# A nanobody against an ABM domain-containing protein

A phenylalanine on a helix, surrounded by leucines and bordered by glutamates and lysines, marked the chosen site on an ABM domain-containing protein from Bacteroidota. A nanobody directed at this site was edited by a script, and each candidate was compared with the baseline, the best design so far. All structures and binding outcomes were computed, not measured.

Target sequence: MKNLKTDKIITLAELTIHPEFVEEVLPLANDTRKHILLEEGCESFSLLRKTDNPNVLVIFATYTSKQTYEWHLEQEYVKQFFAFLEGKLTEKPRMSYLGEL

Starting nanobody: DVQLVESGGGLVQAGGSLRLSCAASGFTFSDYHMYWGRQAPGKGREWVSDIGFRGGTTYYASSVKGRFTISRDNAKNTLYLQMNNLKPEDTALYYCVKGNMFQPPEDGVWGQGTQVTVSS

Numbering runs sequentially along each chain, not by an antibody scheme. In the starting model, the binder's CDR3 loop covered that phenylalanine, target F82, and reached target Y97. CDR2 lay along target A83, E86 and K92, while CDR1 met target E74.

## P104L

Binder P104, in CDR3, rested against target Y97. Predicted binding after P104L was on par with that of the baseline, which was retained. Leucine also reached target M95, and binder F102 gained contact with target P93, but the added nonpolar contact brought no evident benefit.

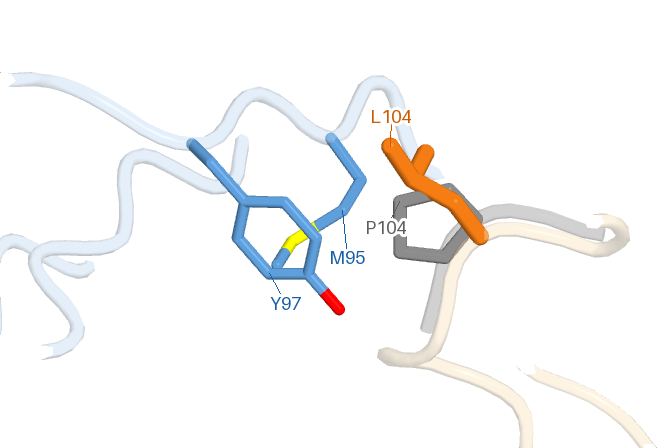
P104L beside target M95 and Y97, with the old side chain gray, the new one orange and target residues blue. Only one of the repeated predictions is pictured each time, with dashes for its possible hydrogen bonds; only those that persist from model to model count as bonds in the text.

## D107K

Binder D107, in CDR3, lay against target Y97 and hydrogen-bonded to it. With D107K, the binder was predicted to bind less tightly, so aspartate stayed. The candidate could not be placed reliably on the target. Lysine cannot accept a hydrogen bond as a carboxylate does, which may explain the loss.

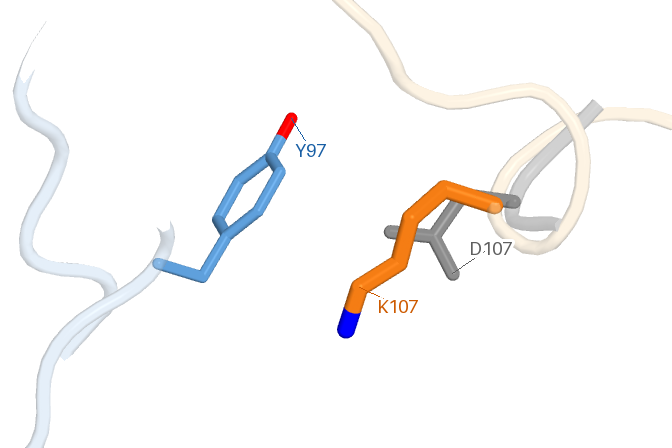
D107K beside target Y97.

## M101G and D107T

Two CDR3 residues were changed: M101, which touched target F82, L85 and P93, and D107, the partner of target Y97. The predicted outcome was a decline, with no dependable bound structure. Glycine presumably left the hydrophobic patch uncovered, although its effect could not be separated from that of threonine.

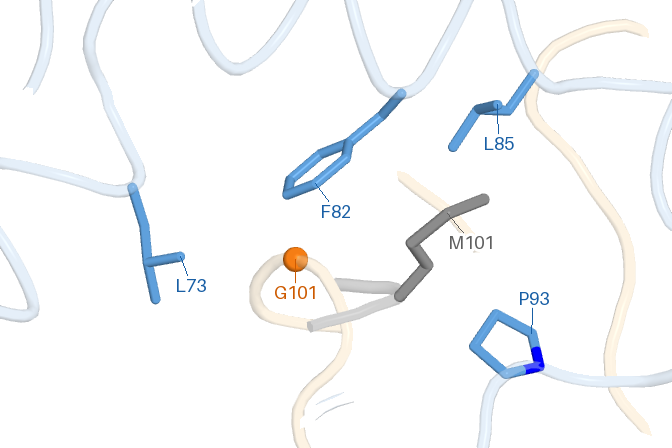
M101G among target L73, F82, L85 and P93.

## G55K and N100F

Binder G55, in CDR2, grazed target E86, while N100, in CDR3, met target L73 and F82. The computed verdict on G55K with N100F was an improved binder, which became the baseline.

F100 kept both neighbours and added target E74 and K79. K55 lay against target E86 and formed backbone-mediated hydrogen bonds with it, despite the like charge of nearby target K88. Binder F53 also gained a backbone hydrogen bond to E86, while R54 lost its packing there. Broader nonpolar coverage and a better-anchored CDR2 were both plausible contributors.

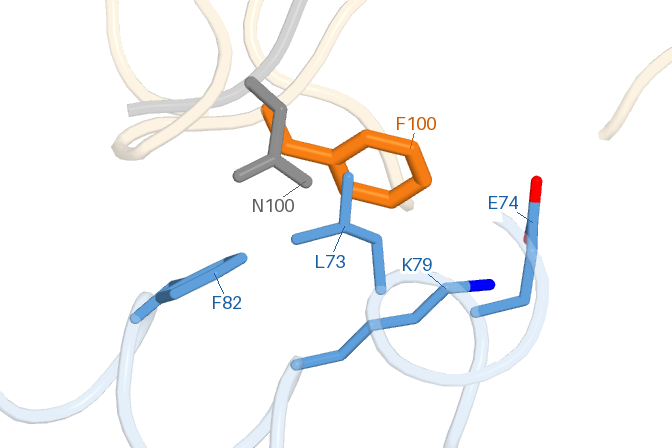
N100F among target L73, E74, K79 and F82.

## T57V, F100V and M101W

Binder T57, in CDR2, hydrogen-bonded to the backbone of target G87, and F100 and M101 both touched target F82. Predicted engagement waned with T57V, F100V and M101W, and the baseline stood.

V57 traded the hydrogen bond for packing against target E86 and G87. V100 fell short of target E74 and K79, and W101 exchanged target F82 for L89. Poorer coverage of the helical surface was a possible cause.

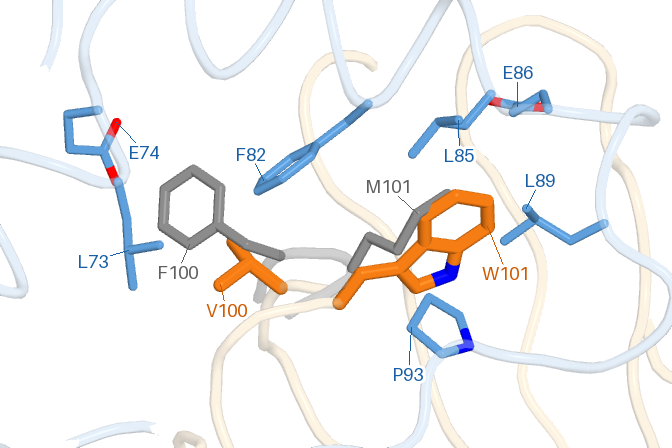
M101W and F100V with target L73, E74, F82, L85, L89 and P93.

## D50E, K98Y and F100Y

Binder D50, in CDR2, formed a salt bridge with target K92. In CDR3, K98 skimmed target E74, and F100 spanned target L73, E74, K79 and F82. Modelled binding after D50E, K98Y and F100Y was worse than the baseline's.

E50 preserved the bridge, Y98 found no lasting contact, and Y100 hydrogen-bonded to target E74 but lost K79. These modest shifts did not single out a cause.

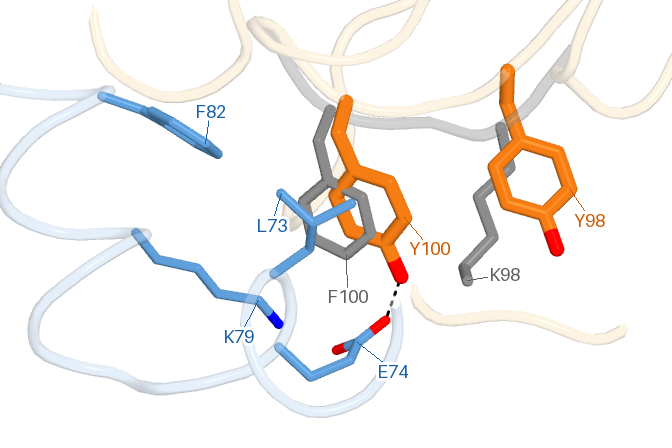
F100Y and K98Y with target L73, E74, K79 and F82.

## Y59Q and K98R

Binder Y59, in CDR2, leaned on target E91 and K92, whereas K98 scarcely reached target E74. With Y59Q and K98R, the binder was expected to bind far less tightly, and no trustworthy arrangement emerged. Losing a flat ring against those long side chains may have mattered, as may a disturbance of CDR3 by arginine.

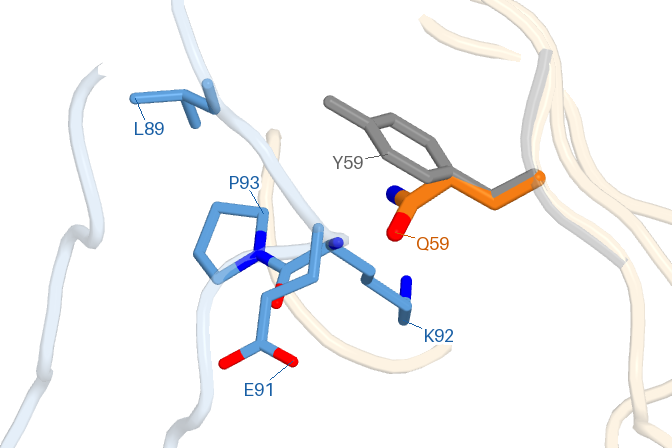
Y59Q, overlaid on the baseline's pose, with target L89, E91, K92 and P93.

## F53M

Methionine replaced binder F53, a CDR2 residue that touched target A83 and made a backbone hydrogen bond to target E86. The predicted outcome was an improvement, and F53M entered the baseline.

M53 kept those contacts and also reached target F82, perhaps because a flexible chain settled more easily against the helix. The gain came although binder F102 lost its hydrogen bond to target Y69, binder Q103 left target L73, and binder D31 approached the like-charged target E76.

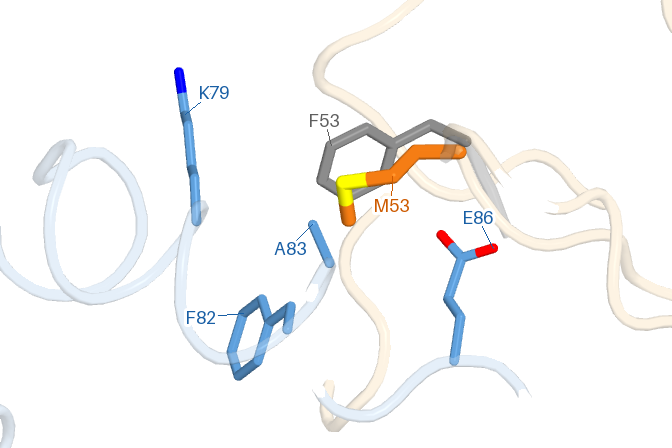
F53M among target K79, F82, A83 and E86.

## D31S, Y32K and F102W

In the binder's CDR1, D31 sat near target E76 and Y32 hydrogen-bonded to target E74 and K79. In CDR3, F102 nestled among target L15, I59, F82, L85 and P93. The computed verdict on D31S, Y32K and F102W was a severely impaired binder, with no reliable placement. Any relief of charge repulsion was probably outweighed by losing the tyrosine, crowding the pocket, or both.

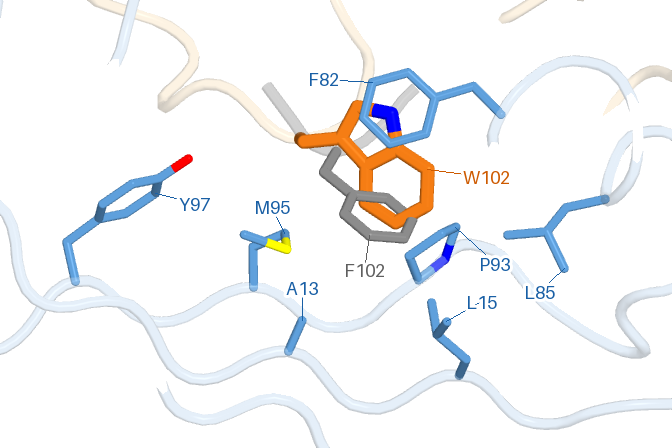
F102W among target A13, L15, F82, L85, P93, M95 and Y97.

## Y32W, K98R and F100L

Binder Y32, K98 and F100 converged on target E74, through a hydrogen bond, a glancing touch and packing, respectively. Predicted engagement waned sharply with Y32W, K98R and F100L.

W32 still touched E74 but lacked the hydrogen bonds to it and to target K79. L100 held only target L73 and F82, R98 had no stable partner, and binder M53 slipped off F82. A weakened polar rim offered one explanation.

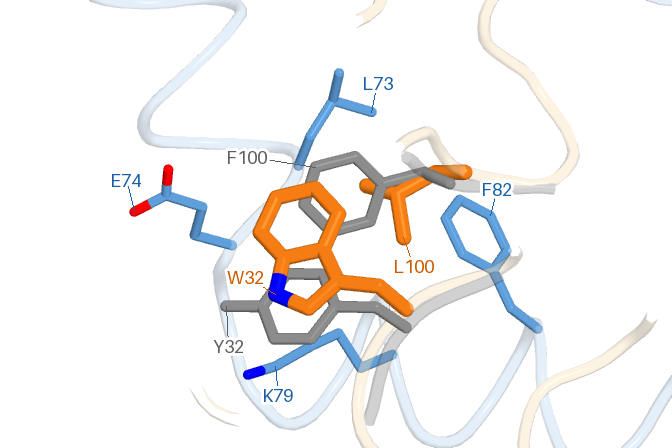
F100L and Y32W with target L73, E74, K79 and F82.

## K55G, F100S and F102W

Binder K55 hydrogen-bonded to target E86, F100 covered target L73, E74 and F82, and F102 occupied the hydrophobic pocket. Predicted binding after K55G, F100S and F102W was worse than the baseline's.

G55 and S100 made only marginal contact, and binder M101 lost target F82 and L85. W102 still fitted, with backbone hydrogen bonds to target Y69 and Y97, so the two truncations may have cost more than its bulk.

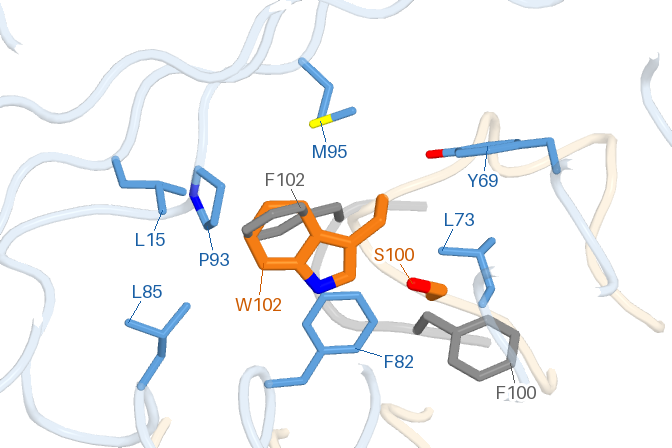
F102W and F100S with target L15, Y69, L73, F82, L85, P93 and M95.

## T57V, T58A and P104L

Binder T57 hydrogen-bonded to the backbone of target G87, its neighbour T58 had no persistent contact, and P104 now touched target M95 and Y97. With T57V, T58A and P104L, the binder was predicted to bind more tightly, and all three edits were carried forward.

V57 rested on target E86, A58 stayed clear, and L104 kept proline's partners. Binder F102 regained its hydrogen bond to target Y69 but lost L85, Q103 returned to target L73, and G56 lost a hydrogen bond to E86. Since P104L alone had been neutral and T57V had appeared in a losing candidate, the benefit may have come from a joint resettling of the loops.

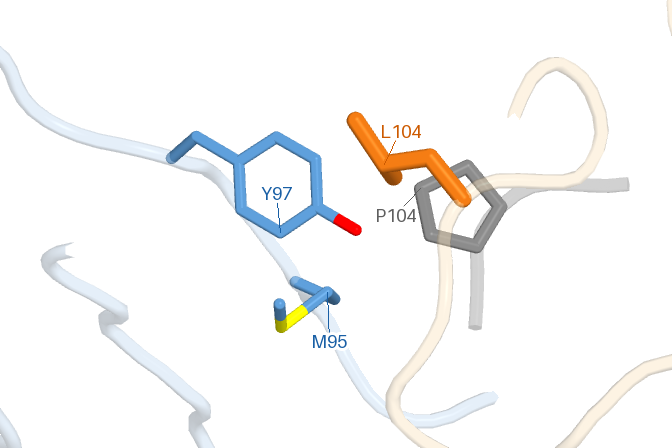
P104L beside target M95 and Y97.

## G52H and K55N

In the binder's CDR2, G52 brushed target E86 and K55 hydrogen-bonded to it. They were changed to histidine and asparagine, respectively. The predicted outcome was a steep decline, without a credible bound structure. Position 52 may have lacked room for a ring, though the loss of lysine could also have contributed.

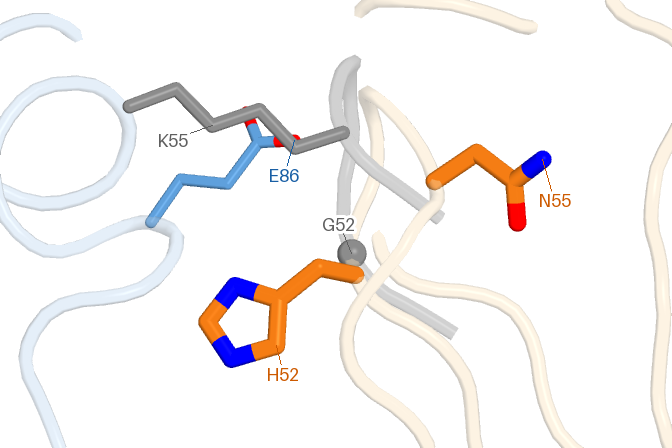
K55N and G52H beside target E86.

## M53F

Binder M53 lay against target F82 and A83, and M53F restored the original residue. The computed verdict was an equivalent binder, so methionine remained.

F53 lacked the F82 contact, but binder G56 and V57 gained backbone hydrogen bonds to target E86, and F102 reached target F81. Methionine's earlier advantage apparently depended on its surroundings.

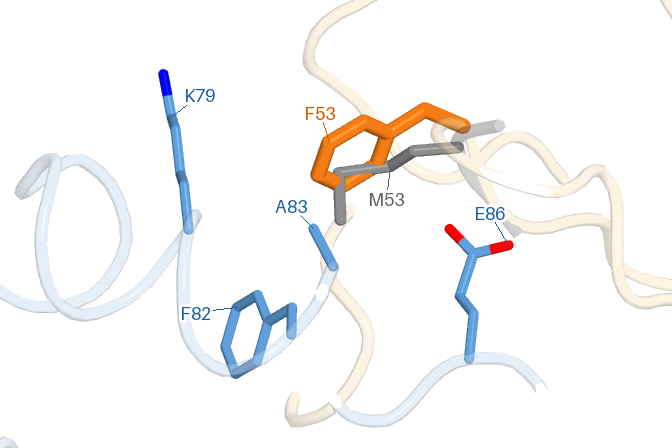
M53F among target K79, F82, A83 and E86.

## G52A and F102V

Binder G52 only just met target E86, while F102 contacted target A13, L15, I59, F82 and P93. Modelled engagement waned with G52A and F102V.

A52 settled against E86. V102 kept the backbone hydrogen bond to target Y69 but packed against F82 alone, and binder K55, F100 and M101 each lost contact. An underfilled pocket probably contributed, and a new salt bridge from binder D31 to target K79 did not compensate.

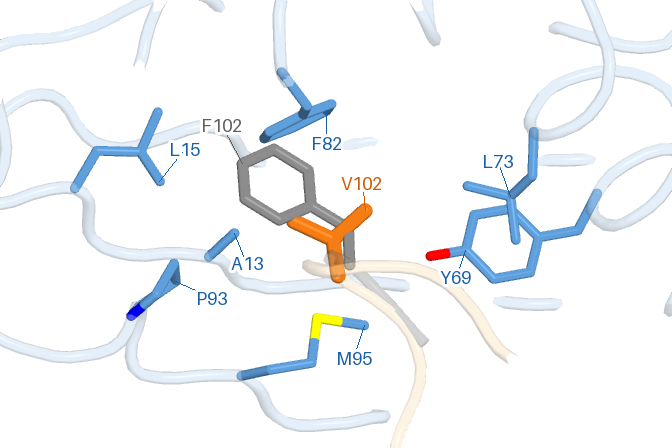
F102V among target A13, L15, Y69, F82 and P93.

## G52R and D107V

Binder G52 lay at the fringe of target E86, and D107 hydrogen-bonded to target Y97. Predicted binding after G52R and D107V was far worse than the baseline's, and the binder's position was uncertain. Arginine may have crowded CDR2, while valine's side chain could not replace the hydrogen bond.

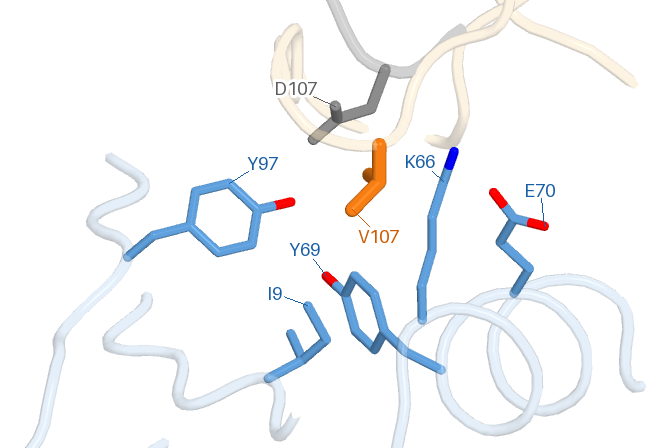
D107V with target I9, K66, Y69, E70 and Y97.

## K55R and K98F

Binder K55 held target E86, and K98 made faint contact with target E74. With K55R and K98F, the binder was predicted to bind far less tightly.

R55 preserved the E86 contacts but approached the positive target K88, and F98 made no consistent contact. Target K79 left binder Y32 and paired with D31. These shifts hardly explained so large a loss; K98 may have supported the binder's own loops.

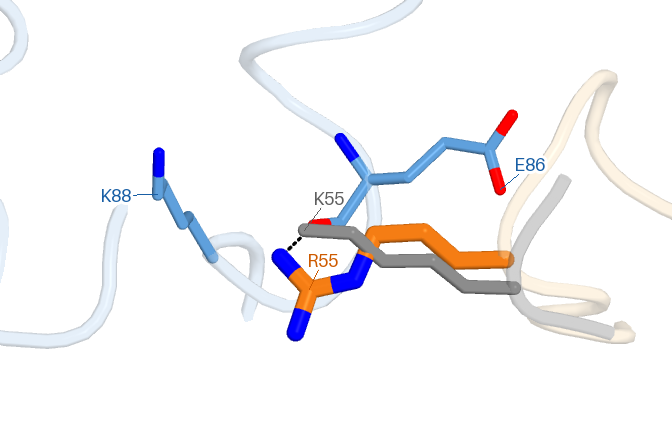
K55R beside target E86 and K88.

## F100R and M101R

Binder F100 and M101, which together covered target L73, E74, K79, F82, L85 and P93, were both changed to arginine. The predicted outcome was a large decline, and the baseline stood. No convincing complex emerged, plausibly because burying adjacent positive charges on a largely nonpolar surface strips them of water with little in return.

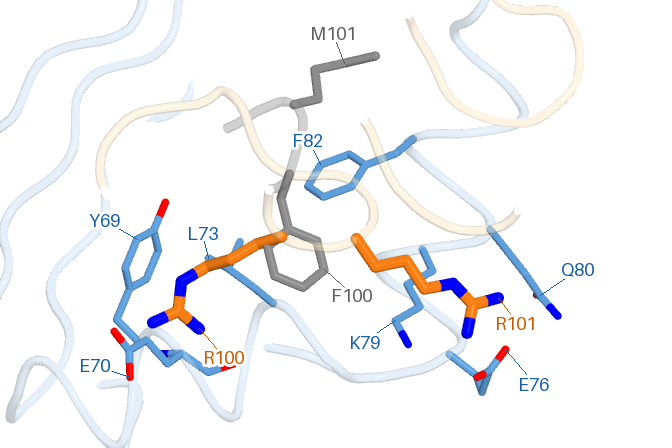
M101R and F100R, overlaid on the baseline's pose, with target Y69, L73, E76, K79 and F82.

## The resulting design

The best design combined F53M, G55K, T57V, T58A, N100F and P104L. Its predicted binding was far better than the starting nanobody's, and its interface was modelled with moderate confidence.

Final nanobody: DVQLVESGGGLVQAGGSLRLSCAASGFTFSDYHMYWGRQAPGKGREWVSDIGMRKGVAYYASSVKGRFTISRDNAKNTLYLQMNNLKPEDTALYYCVKGFMFQLPEDGVWGQGTQVTVSS

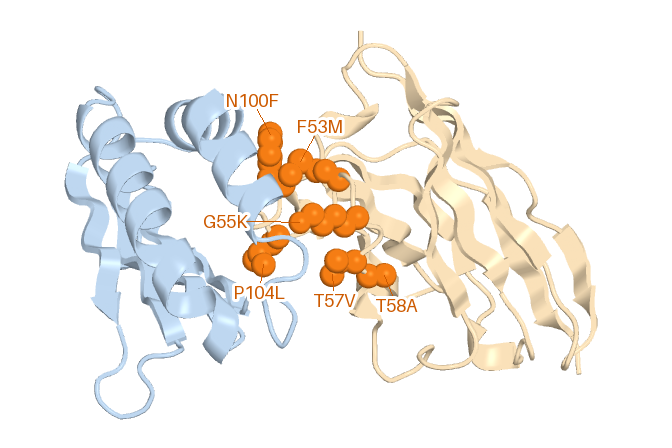
The whole final complex, with the target pale blue, the binder pale orange and side chains that differ from the start as orange spheres.

## What the target wanted

The predictions favored a hydrophobic CDR3 around target F82: phenylalanine at binder position 100 across the helical surface, methionine at 101 beside target L85 and P93, and phenylalanine at 102 reaching the strands. Around this core they favored polar partners, with binder Y32 meeting target E74 and K79, D50 meeting target K92, and D107 meeting target Y97. In CDR2, K55 against target E86 and Y59 against target E91 and K92 belonged to the best design. Position 53 accepted methionine or, in the final setting, phenylalanine, and 104 accepted proline or leucine.

The predictions disfavored reversing the charge at binder position 107. They also went against shrinking or charging the hydrophobic core, enlarging G52, and replacing Y32, Y59 or K98, although that evidence came only from combined edits. G52 and K98 hardly met the target, yet every candidate that altered either was predicted to bind worse, so sparse contact was a poor guide to which positions were free to change.